# Reshaping a minibinder against hypoxic response protein 1

The binder covered a largely helical surface of bacterial hypoxic response protein 1, where exposed hydrophobic side chains lay among charged ones.

Target sequence: MSVGRICIREVDVIGPDESARVAASRMHARKVGTLIVVDQSMTPVGLVTDRDLTIRVLAEGKDAHRTTVRQIMSAAPSTVQEDTSIEDALAIMRSGTFRRLPVVDEDDQLVGILSLDDILELLAEEFSEIGWLLKQEEPGSLGERWQSGVGPEA

Starting minibinder, 91 residues: DSEEEIEKKKALAKILRAPISEKLEPLPERIGEGRIEATLNILEAVLYTLSPDDFTALFIRKHENFIKYSDVFNELVELYKEYMAAFEANQ

A model of the two together, with the target as the first chain:
């Protein structure tokens, strides 16, 4: 199971020289708590979160119009590629206590985002479907869709 | 995470994998051995990644209503609770 199969392809981004105020407005308008900071080539250079705005701008009394995303972002994020395994992505999340990883192509250009919540939802959905398939093994169950002969070899 | 906590997570993941794999045993011919193995590998990695409190809050409770109609997931949750109770009693 690879990152490319479950990552979110529509990703909200911001430039490092944009203001914290614009970051906050974009998070509000897009209803997201995280923006991926990208350079002119769409290469991830940082992550900025609503927590960063709260702590590094609001709590520190900084002017949101004069504070840049570069000044408050978490720089040099760990990234994964579409063919990275979910297990390896989880190891990266664990090592840095990250809950989100930018997904890049071979040219380090952003193609998506992977979150811990997406992995957990995948796992729950897999067990739910497997449970339904097991119920079709009971007497009187309608399991004929798996009797079509279109399955992996045993 | 301390070295002791890492070893506890690894032990839990190993203990839970075998009973769950047994419950899934009837399915490999129908859905493929690779899908079962991939699902169990992800479960193991998640158990290794999350603290017990985070696994309960972020996985079990968030998906409780979605998956309580799945006998396999219900068995996973019951095994997890049983082993965590035993684990906490030994602290």
């Amino acid at each position: 199971m690879s990152v490319g199969r479950i990552c979110i392809r529509e990703v909200d981004v911001i430039g490092p020289d944009e203001s914290a105020r614009v970051a906050a407005s974009r998070m509000h308008a897009r209803k997201v708590g995280t923006l991926i900071v990208v350079d002119q080539s769409m290469t991830p250079v940082g992550l900025v979160t609503d927590r960063d705005l709260t702590i590094r701008v609001l709590a520190e009394g900084k002017d949101a119009h004069r504070t840049t995303v570069r000044q408050i972002m978490s720089a040099a994020p760990s990234t994964v590629q579409e063919d990275t395994s979910i297990e390896d992505a989880l190891a990266i999340m664990r090592s840095g206590t990250f809950r989100r990883l930018p997904v890049v192509d071979e040219d380090d250009q952003l193609v998506g985002i992977l979150s811990l919540d997406d992995i957990l939802e995948l796992l729950a959905e897999e067990f739910s479907e497997i449970g339904w398939l097991l119920k079709q093994e009971e007497p009187g169950s309608l399991g004929e869709r798996w009797q079509s002969g279109v399955g992996p070899e045993a | 995470d301390s070295e002791e906590e890492i070893e506890k997570k690894k032990a839990l993941a190993k203990i839970l994998r075998a009973p769950i794999s047994e419950k899934l045993e009837p399915l490999p011919e129908r859905i493929g051995e690779g899908r079962i193995e991939a699902t169990l590998n992800i479960l193991e990695a998640v158990l290794y990644t999350l603290s017990p409190d985070d696994f309960t809050a972020l996985f079990i409770r968030k998906h409780e209503n979605f998956i309580k109609y799945s006998d396999v997931f219900n068995e996973l949750v019951e095994l997890y609770k049983e082993y965590m109770a035993a684990f906490e009693a030994n602290q």

The target's Leu120, Leu123, Phe127 and Ile130 formed a nonpolar strip, with Ile86, Glu87, Leu90 and Arg94 on another helix nearby. All structures here were computed, as was every verdict on binding; nothing was measured. Each step made one or two replacements in the running best binder and was compared with it.

## His63 to Tyr and Phe66 to Lys

Replacing His63 with Tyr and Phe66 with Lys was predicted to improve binding. In the binder's third helix, His63 had rested against the target's Leu120, Glu121 and Ala124, whereas Tyr63 held only Ala124. Phe66 had grazed target Ser128, and Lys66 found no lasting partner. Elsewhere, binder Leu27, Thr39 and Thr49 gained contacts with target Glu137, Glu126 and Leu90, respectively. The local contacts did not explain the gain, and neither replacement could be credited alone. Both were carried forward.

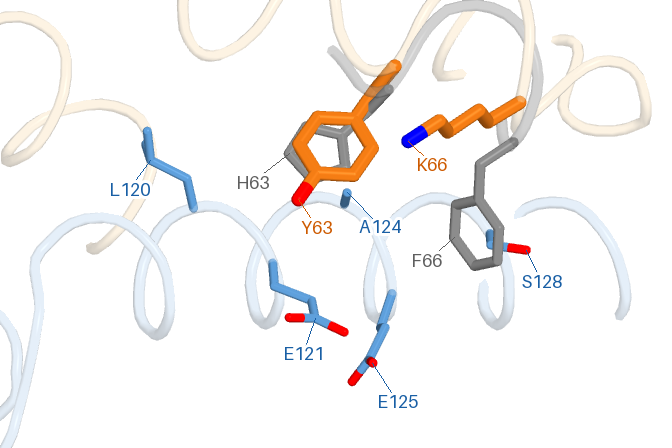
His63 to Tyr and Phe66 to Lys near target Leu120, Glu121, Ala124 and Ser128, with old side chains gray, new ones orange and target residues blue. Only one of the repeated predictions is pictured each time, with dashes for its possible hydrogen bonds; only those that persist from model to model count as bonds in the text.

## Thr49 to Glu

With Glu in place of Thr49, computed binding went down sharply. This second-helix threonine had nestled against the target's Leu90 and Arg94, and the variant could not be placed reliably on the target. Glutamate might seem a natural partner for arginine, but a longer, charged side chain probably fitted poorly beside the leucine. Thr49 stayed.

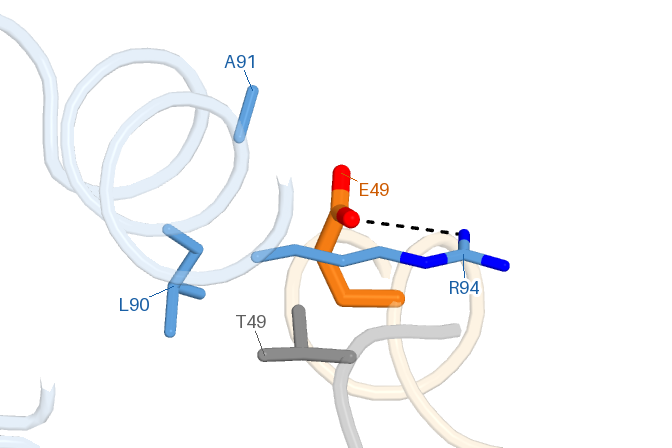
Thr49 to Glu beside target Leu90, Ala91 and Arg94.

## Asn74 to Gln

Changing Asn74 to Gln was predicted to be neutral. Neither amide made a persistent target contact from this fourth-helix position, so the extra methylene presumably mattered little. The running best was unchanged.

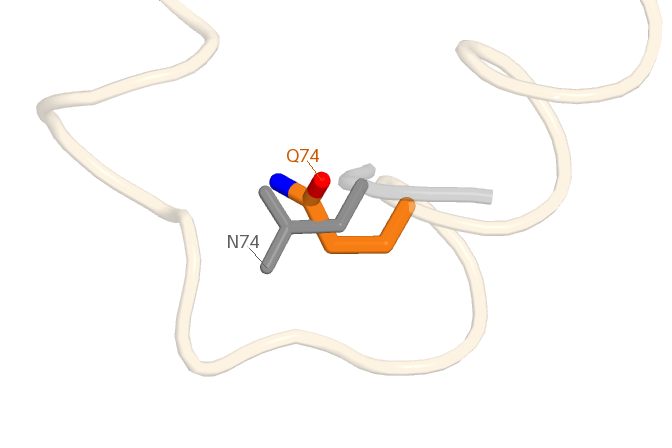
Asn74 to Gln, with no target residue near enough to draw.

## Ile42 to Ala

Predicted affinity was lower when Ile42 became Ala. From the second helix, isoleucine had filled the space among the target's Met1, Ile86 and Leu123, while alanine only brushed its neighbours. The methyl group likely left this hydrophobic pocket underfilled, and Ile42 was retained.

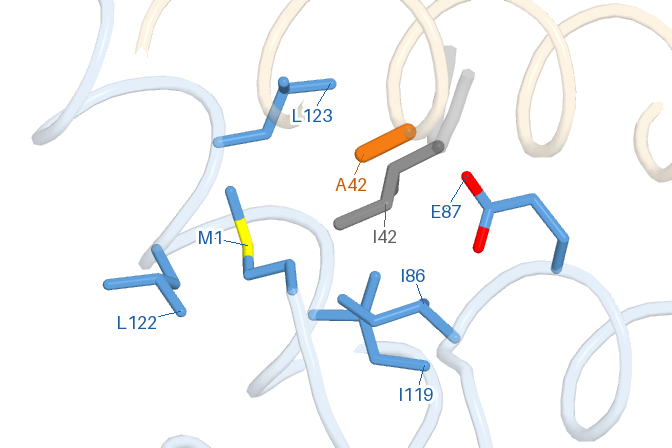
Ile42 to Ala among target Met1, Ile86, Glu87 and Leu123.

## Leu27 to Phe

The modelled interface improved on replacing Leu27 with Phe. In the loop after the first helix, leucine had contacted the target's Leu134 and Glu137. Phenylalanine kept Leu134 and reached Leu142 and Trp146 in a target loop. The larger ring apparently gathered these nonpolar groups into a cluster, outweighing a lost salt bridge between binder Arg35 and target Glu129. Phe27 joined the running best.

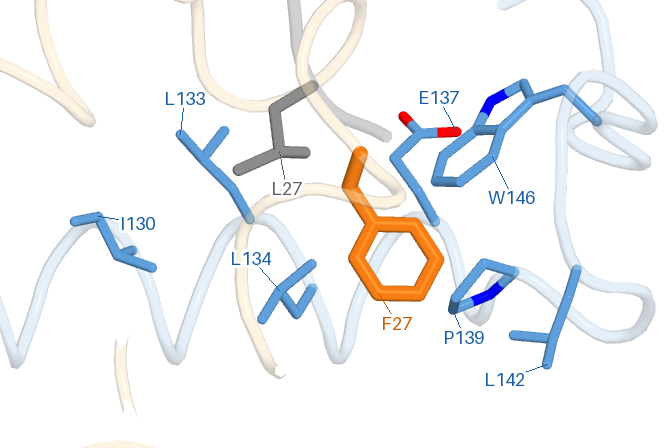
Leu27 to Phe near target Leu134, Glu137, Leu142 and Trp146.

## Thr39 to Leu

Exchanging Thr39 for Leu left computed binding about the same. Both residues lay against the target's Glu126, Phe127 and Ile130 from the second helix. Extra hydrophobic bulk brought no new partner, and binder Ile20 lost contact with target Phe127. The replacement was not adopted.

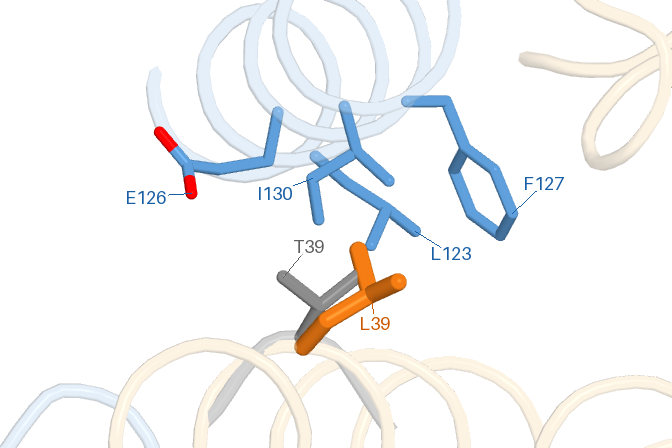
Thr39 to Leu against target Glu126, Phe127 and Ile130.

## Leu43 to Ile

Turning Leu43 into Ile was predicted to impair binding. Either isomer contacted target Leu123 from the second helix, but the arrangement around target Phe127 changed: binder Phe59 gained contact, while Ile20 lost it and Ser70 lost its hydrogen bond to that residue's backbone. Branching nearer the main chain may have disturbed a close fit. Leu43 remained.

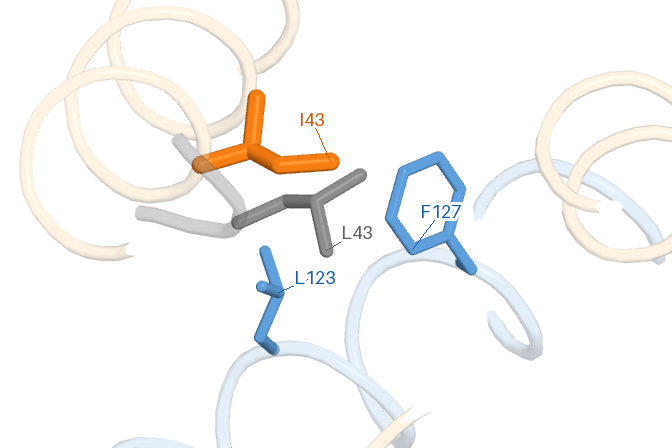
Leu43 to Ile next to target Leu123 and Phe127.

## Asp54 to Tyr and Ile67 to Lys

Together, Asp54 to Tyr and Ile67 to Lys were predicted to be strongly deleterious. Asp54, in the third helix, had formed a salt bridge with target Arg99, and the loop residue Ile67 had covered target Ala124 and Ser128. No dependable binding arrangement emerged for the variant. Removing the charge pair or putting charge into a packed site could each have been responsible. Both replacements were dropped.

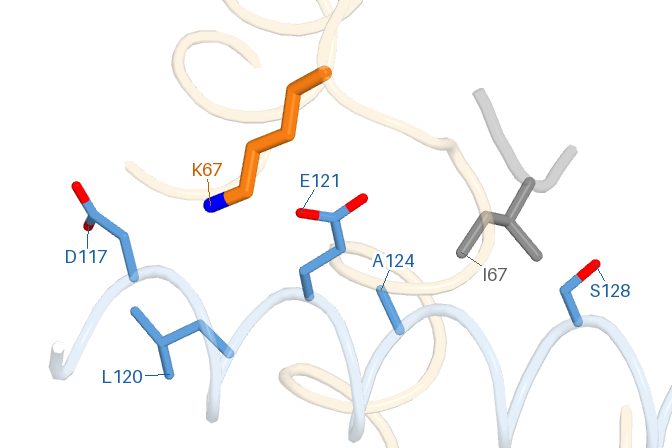
Ile67 to Lys near target Ala124 and Ser128, with the variant laid onto the earlier design's pose.

## Pro26 to Val and Phe59 to Leu

The modelled interface deteriorated greatly with Pro26 changed to Val and Phe59 to Leu. In the third helix, Phe59 had spanned the target's Leu120, Leu123 and Ala124, but leucine only skimmed Leu120. Val26 gave up proline's faint contact with target Gly143. Lost aromatic coverage was a plausible cause, although removing proline could also have loosened the binder's loop. Neither was kept.

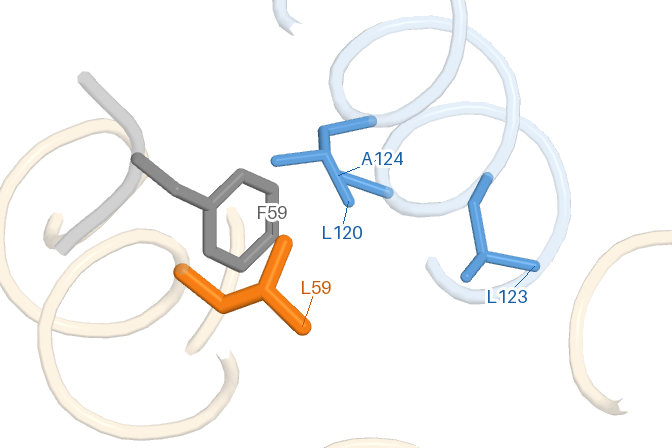
Phe59 to Leu over target Leu120, Leu123 and Ala124.

## Asn41 to Tyr

Computed binding went down when Tyr replaced Asn41. The second-helix asparagine had sat against target Glu87, whereas tyrosine made only glancing contacts with Met1, Ser85, Ile86 and Glu87. Binder Ile42 also lost target Ile86, suggesting that the ring unsettled its neighbour without finding a seat itself. Asn41 was retained.

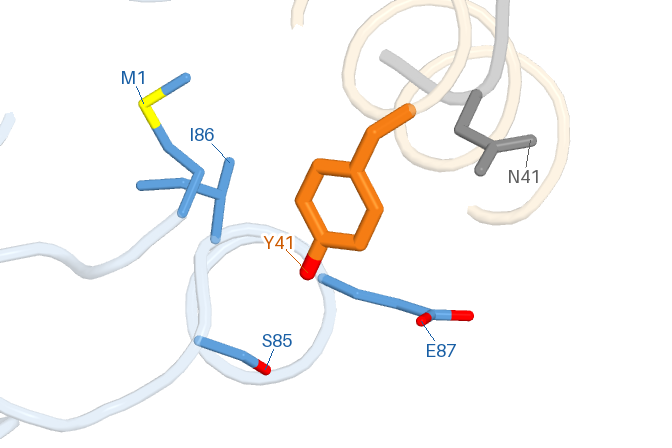
Asn41 to Tyr near target Met1, Ser85, Ile86 and Glu87.

## Phe73 to Leu

Substituting Leu for Phe73 gave a lower predicted affinity. Both contacted target Phe127 from the fourth helix, though binder Tyr69 lost target Trp132 in the variant. An aromatic ring may have suited Phe127 better than a smaller aliphatic group. Phe73 stayed.

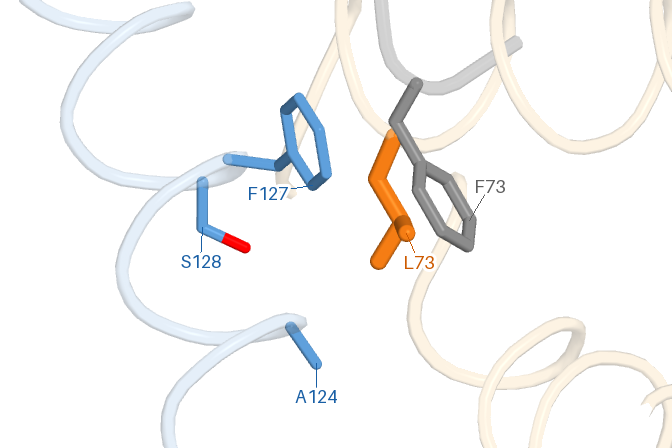
Phe73 to Leu beside target Ala124, Phe127 and Ser128.

## Lys9 to Glu

Reversing the charge of Lys9 with Glu made no appreciable difference to computed binding. The first-helix lysine had no regular target partner, while glutamate formed a salt bridge with target Arg94. Exposed charge pairs often gain little over contact with water, which might explain the result. The running best kept Lys9.

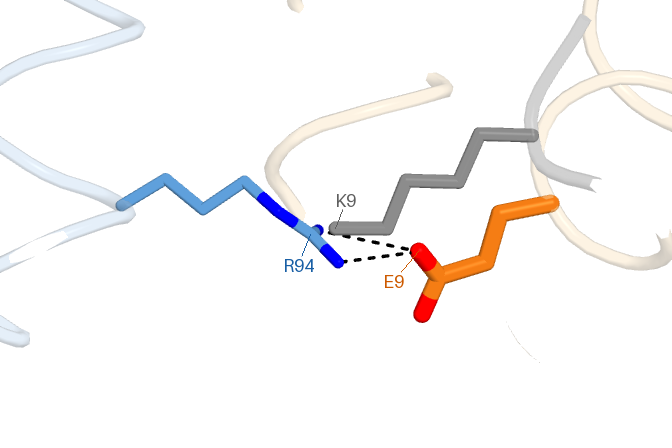
Lys9 to Glu with target Arg94, the old binder laid onto the new pose.

## Ile42 to Tyr and Leu50 to Phe

Predicted affinity was much lower after Ile42 became Tyr and Leu50 became Phe. Tyr42 kept the target's Ile86 and Leu123, lost Met1, reached Ile119 and Leu122, and hydrogen-bonded to the Ile119 backbone. The loop residue Phe50 retained target Leu116 and Leu120. However, binder Asn41 and Asp54 lost their contacts with target Glu87 and Arg99. One or both rings may have crowded the interface, and the pair was discarded.

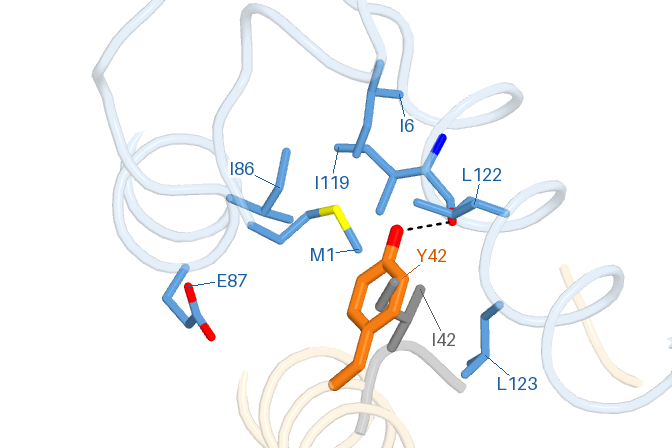
Ile42 to Tyr among target Met1, Ile86, Ile119, Leu122 and Leu123.

## Asn41 to Leu and Ile42 to Ala

Combining Asn41 to Leu with Ile42 to Ala was predicted to impair binding severely. Leu41 let go of target Glu87, Ala42 retained only a slight touch on target Leu123, and binder Asp54 lost its salt bridge. Ala42 alone had cost less in an earlier background, so leucine may have compounded the loss. Neither went forward.

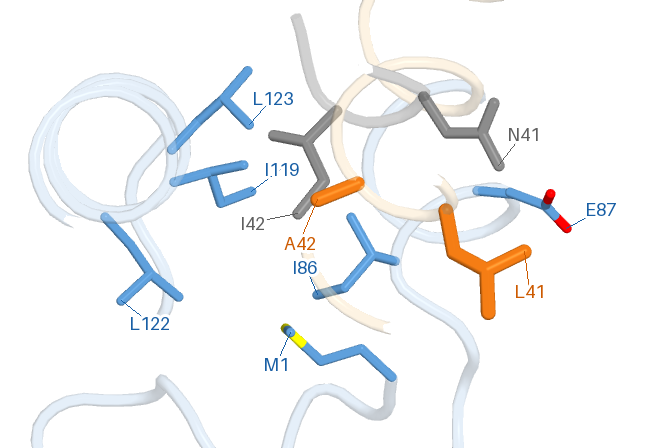
Asn41 to Leu and Ile42 to Ala near target Met1, Ile86, Glu87 and Leu123.

## Leu43 to Ala

Shortening Leu43 to Ala sent computed binding far down. Alanine still reached target Leu123, but binder Leu50 lost target Leu120 and binder Tyr69 lost packing against target Lys135. Alongside the isoleucine result, this suggested that both the volume and the shape of leucine supported the surrounding interface. Leu43 was kept.

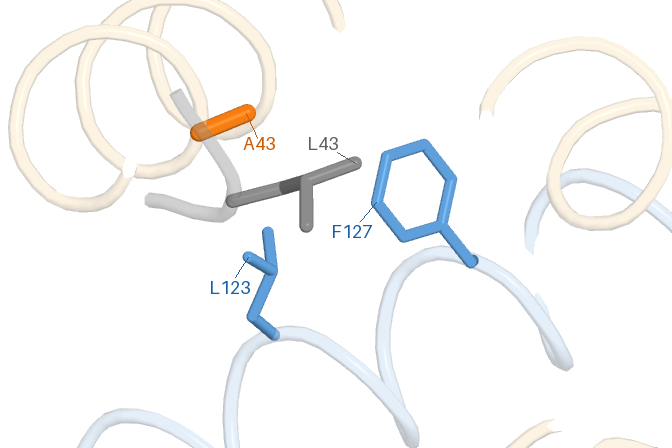
Leu43 to Ala next to target Leu123 and Phe127.

## Phe27 to Met

Replacing Phe27 with Met was predicted to be deleterious. Methionine maintained none of the ring's contacts with the target's Leu134, Leu142 and Trp146. Like leucine, it was hydrophobic but apparently lacked the broad, rigid face that held this cluster together. Phe27 remained.

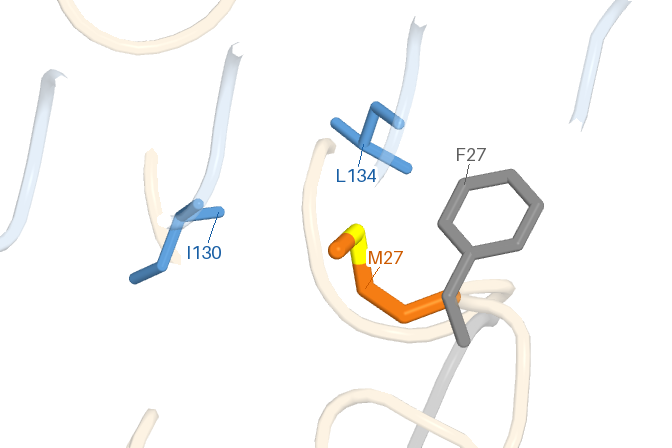
Phe27 to Met near target Ile130 and Leu134, with the old binder laid onto the new pose.

## Tyr63 to Leu and Tyr69 to His

With Tyr63 changed to Leu and Tyr69 to His, the modelled interface deteriorated markedly. In the loop before the fourth helix, Tyr69 had hydrogen-bonded to target Ser128, lain against Trp132 and Lys135, and made a backbone hydrogen bond with Lys135. Histidine sustained none of this. Leu63 kept target Ala124 but traded Glu121 for Phe127, and the binder shifted on the target. Losing the loop's anchor may have contributed, though the effects could not be separated. Both tyrosines stayed.

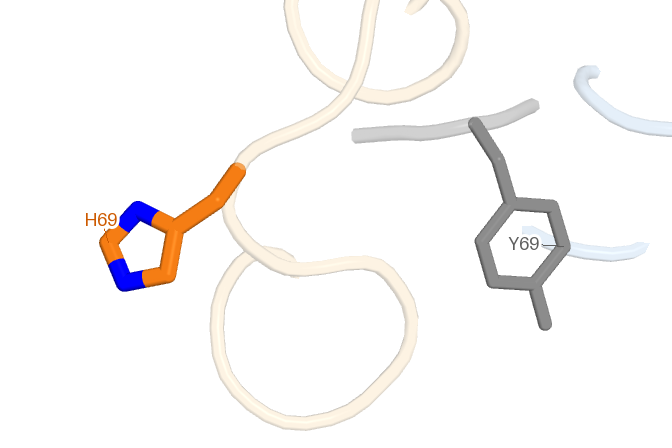
Tyr69 to His, with the old binder laid onto the new pose and no target residue near enough to draw.

## Tyr69 to Phe and Val72 to Arg

The pairing of Tyr69 to Phe with Val72 to Arg lowered predicted affinity substantially. Phe69, lacking the hydroxyl, lost the hydrogen bonds and only grazed target Lys135. In the fourth helix, Val72 had contacted target Phe127, whereas arginine leaned on Leu134. Either the missing hydroxyl or a charge amid nonpolar residues could have been costly. Neither replacement was adopted.

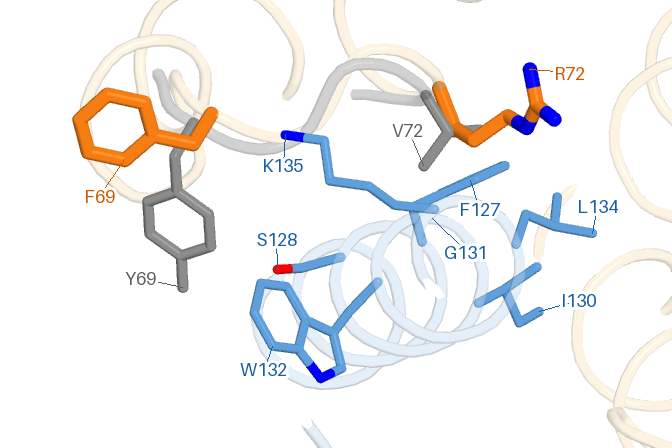
Tyr69 to Phe and Val72 to Arg near target Phe127, Ser128, Trp132, Leu134 and Lys135.

## The overall best design

The best design carried Leu27 to Phe, His63 to Tyr and Phe66 to Lys. Its predicted binding was far better than that of the starting binder, and its interface was modelled with confidence.

Final sequence: DSEEEIEKKKALAKILRAPISEKLEPFPERIGEGRIEATLNILEAVLYTLSPDDFTALFIRKYENKIKYSDVFNELVELYKEYMAAFEANQ

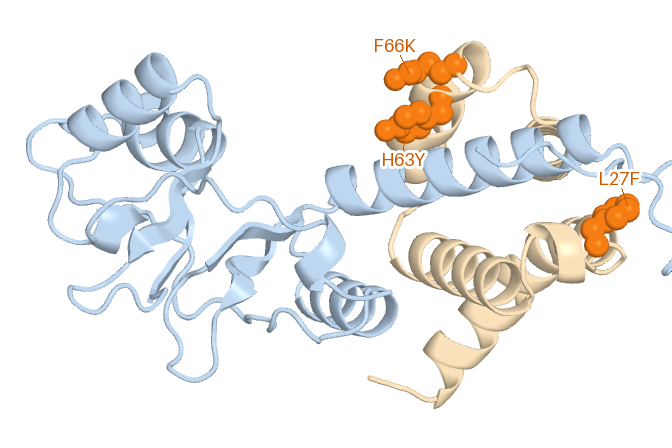
The final complex, with the target pale blue, the binder pale orange and side chains that differ from the start as orange spheres.

## What this target wants from a binder

The predictions favored closely fitted hydrophobic side chains along the target's nonpolar strip. In the binder, this meant Ile42 among target Met1, Ile86 and Leu123, Leu43 against Leu123, and Phe73 against Phe127. Phe27 extended the interface to target Leu142 and Trp146. Small, uncharged residues suited the other helix, with binder Asn41 at target Glu87 and Thr49 at Leu90 and Arg94.

Paired replacements gave less certain support for keeping binder Phe59 and Tyr63 over target Ala124, Tyr69 bonded to Ser128, Asp54 opposite Arg99, and aliphatic residues at binder positions 50, 67 and 72. The replacements tried at binder positions 9, 39 and 74 were tolerated without predicted benefit.

The predictions argued against shrinking the hydrophobic anchors, putting charge into packed sites and adding bulk at binder position 41. A new salt bridge or a longer list of contacts was not, by itself, a sign of better computed binding.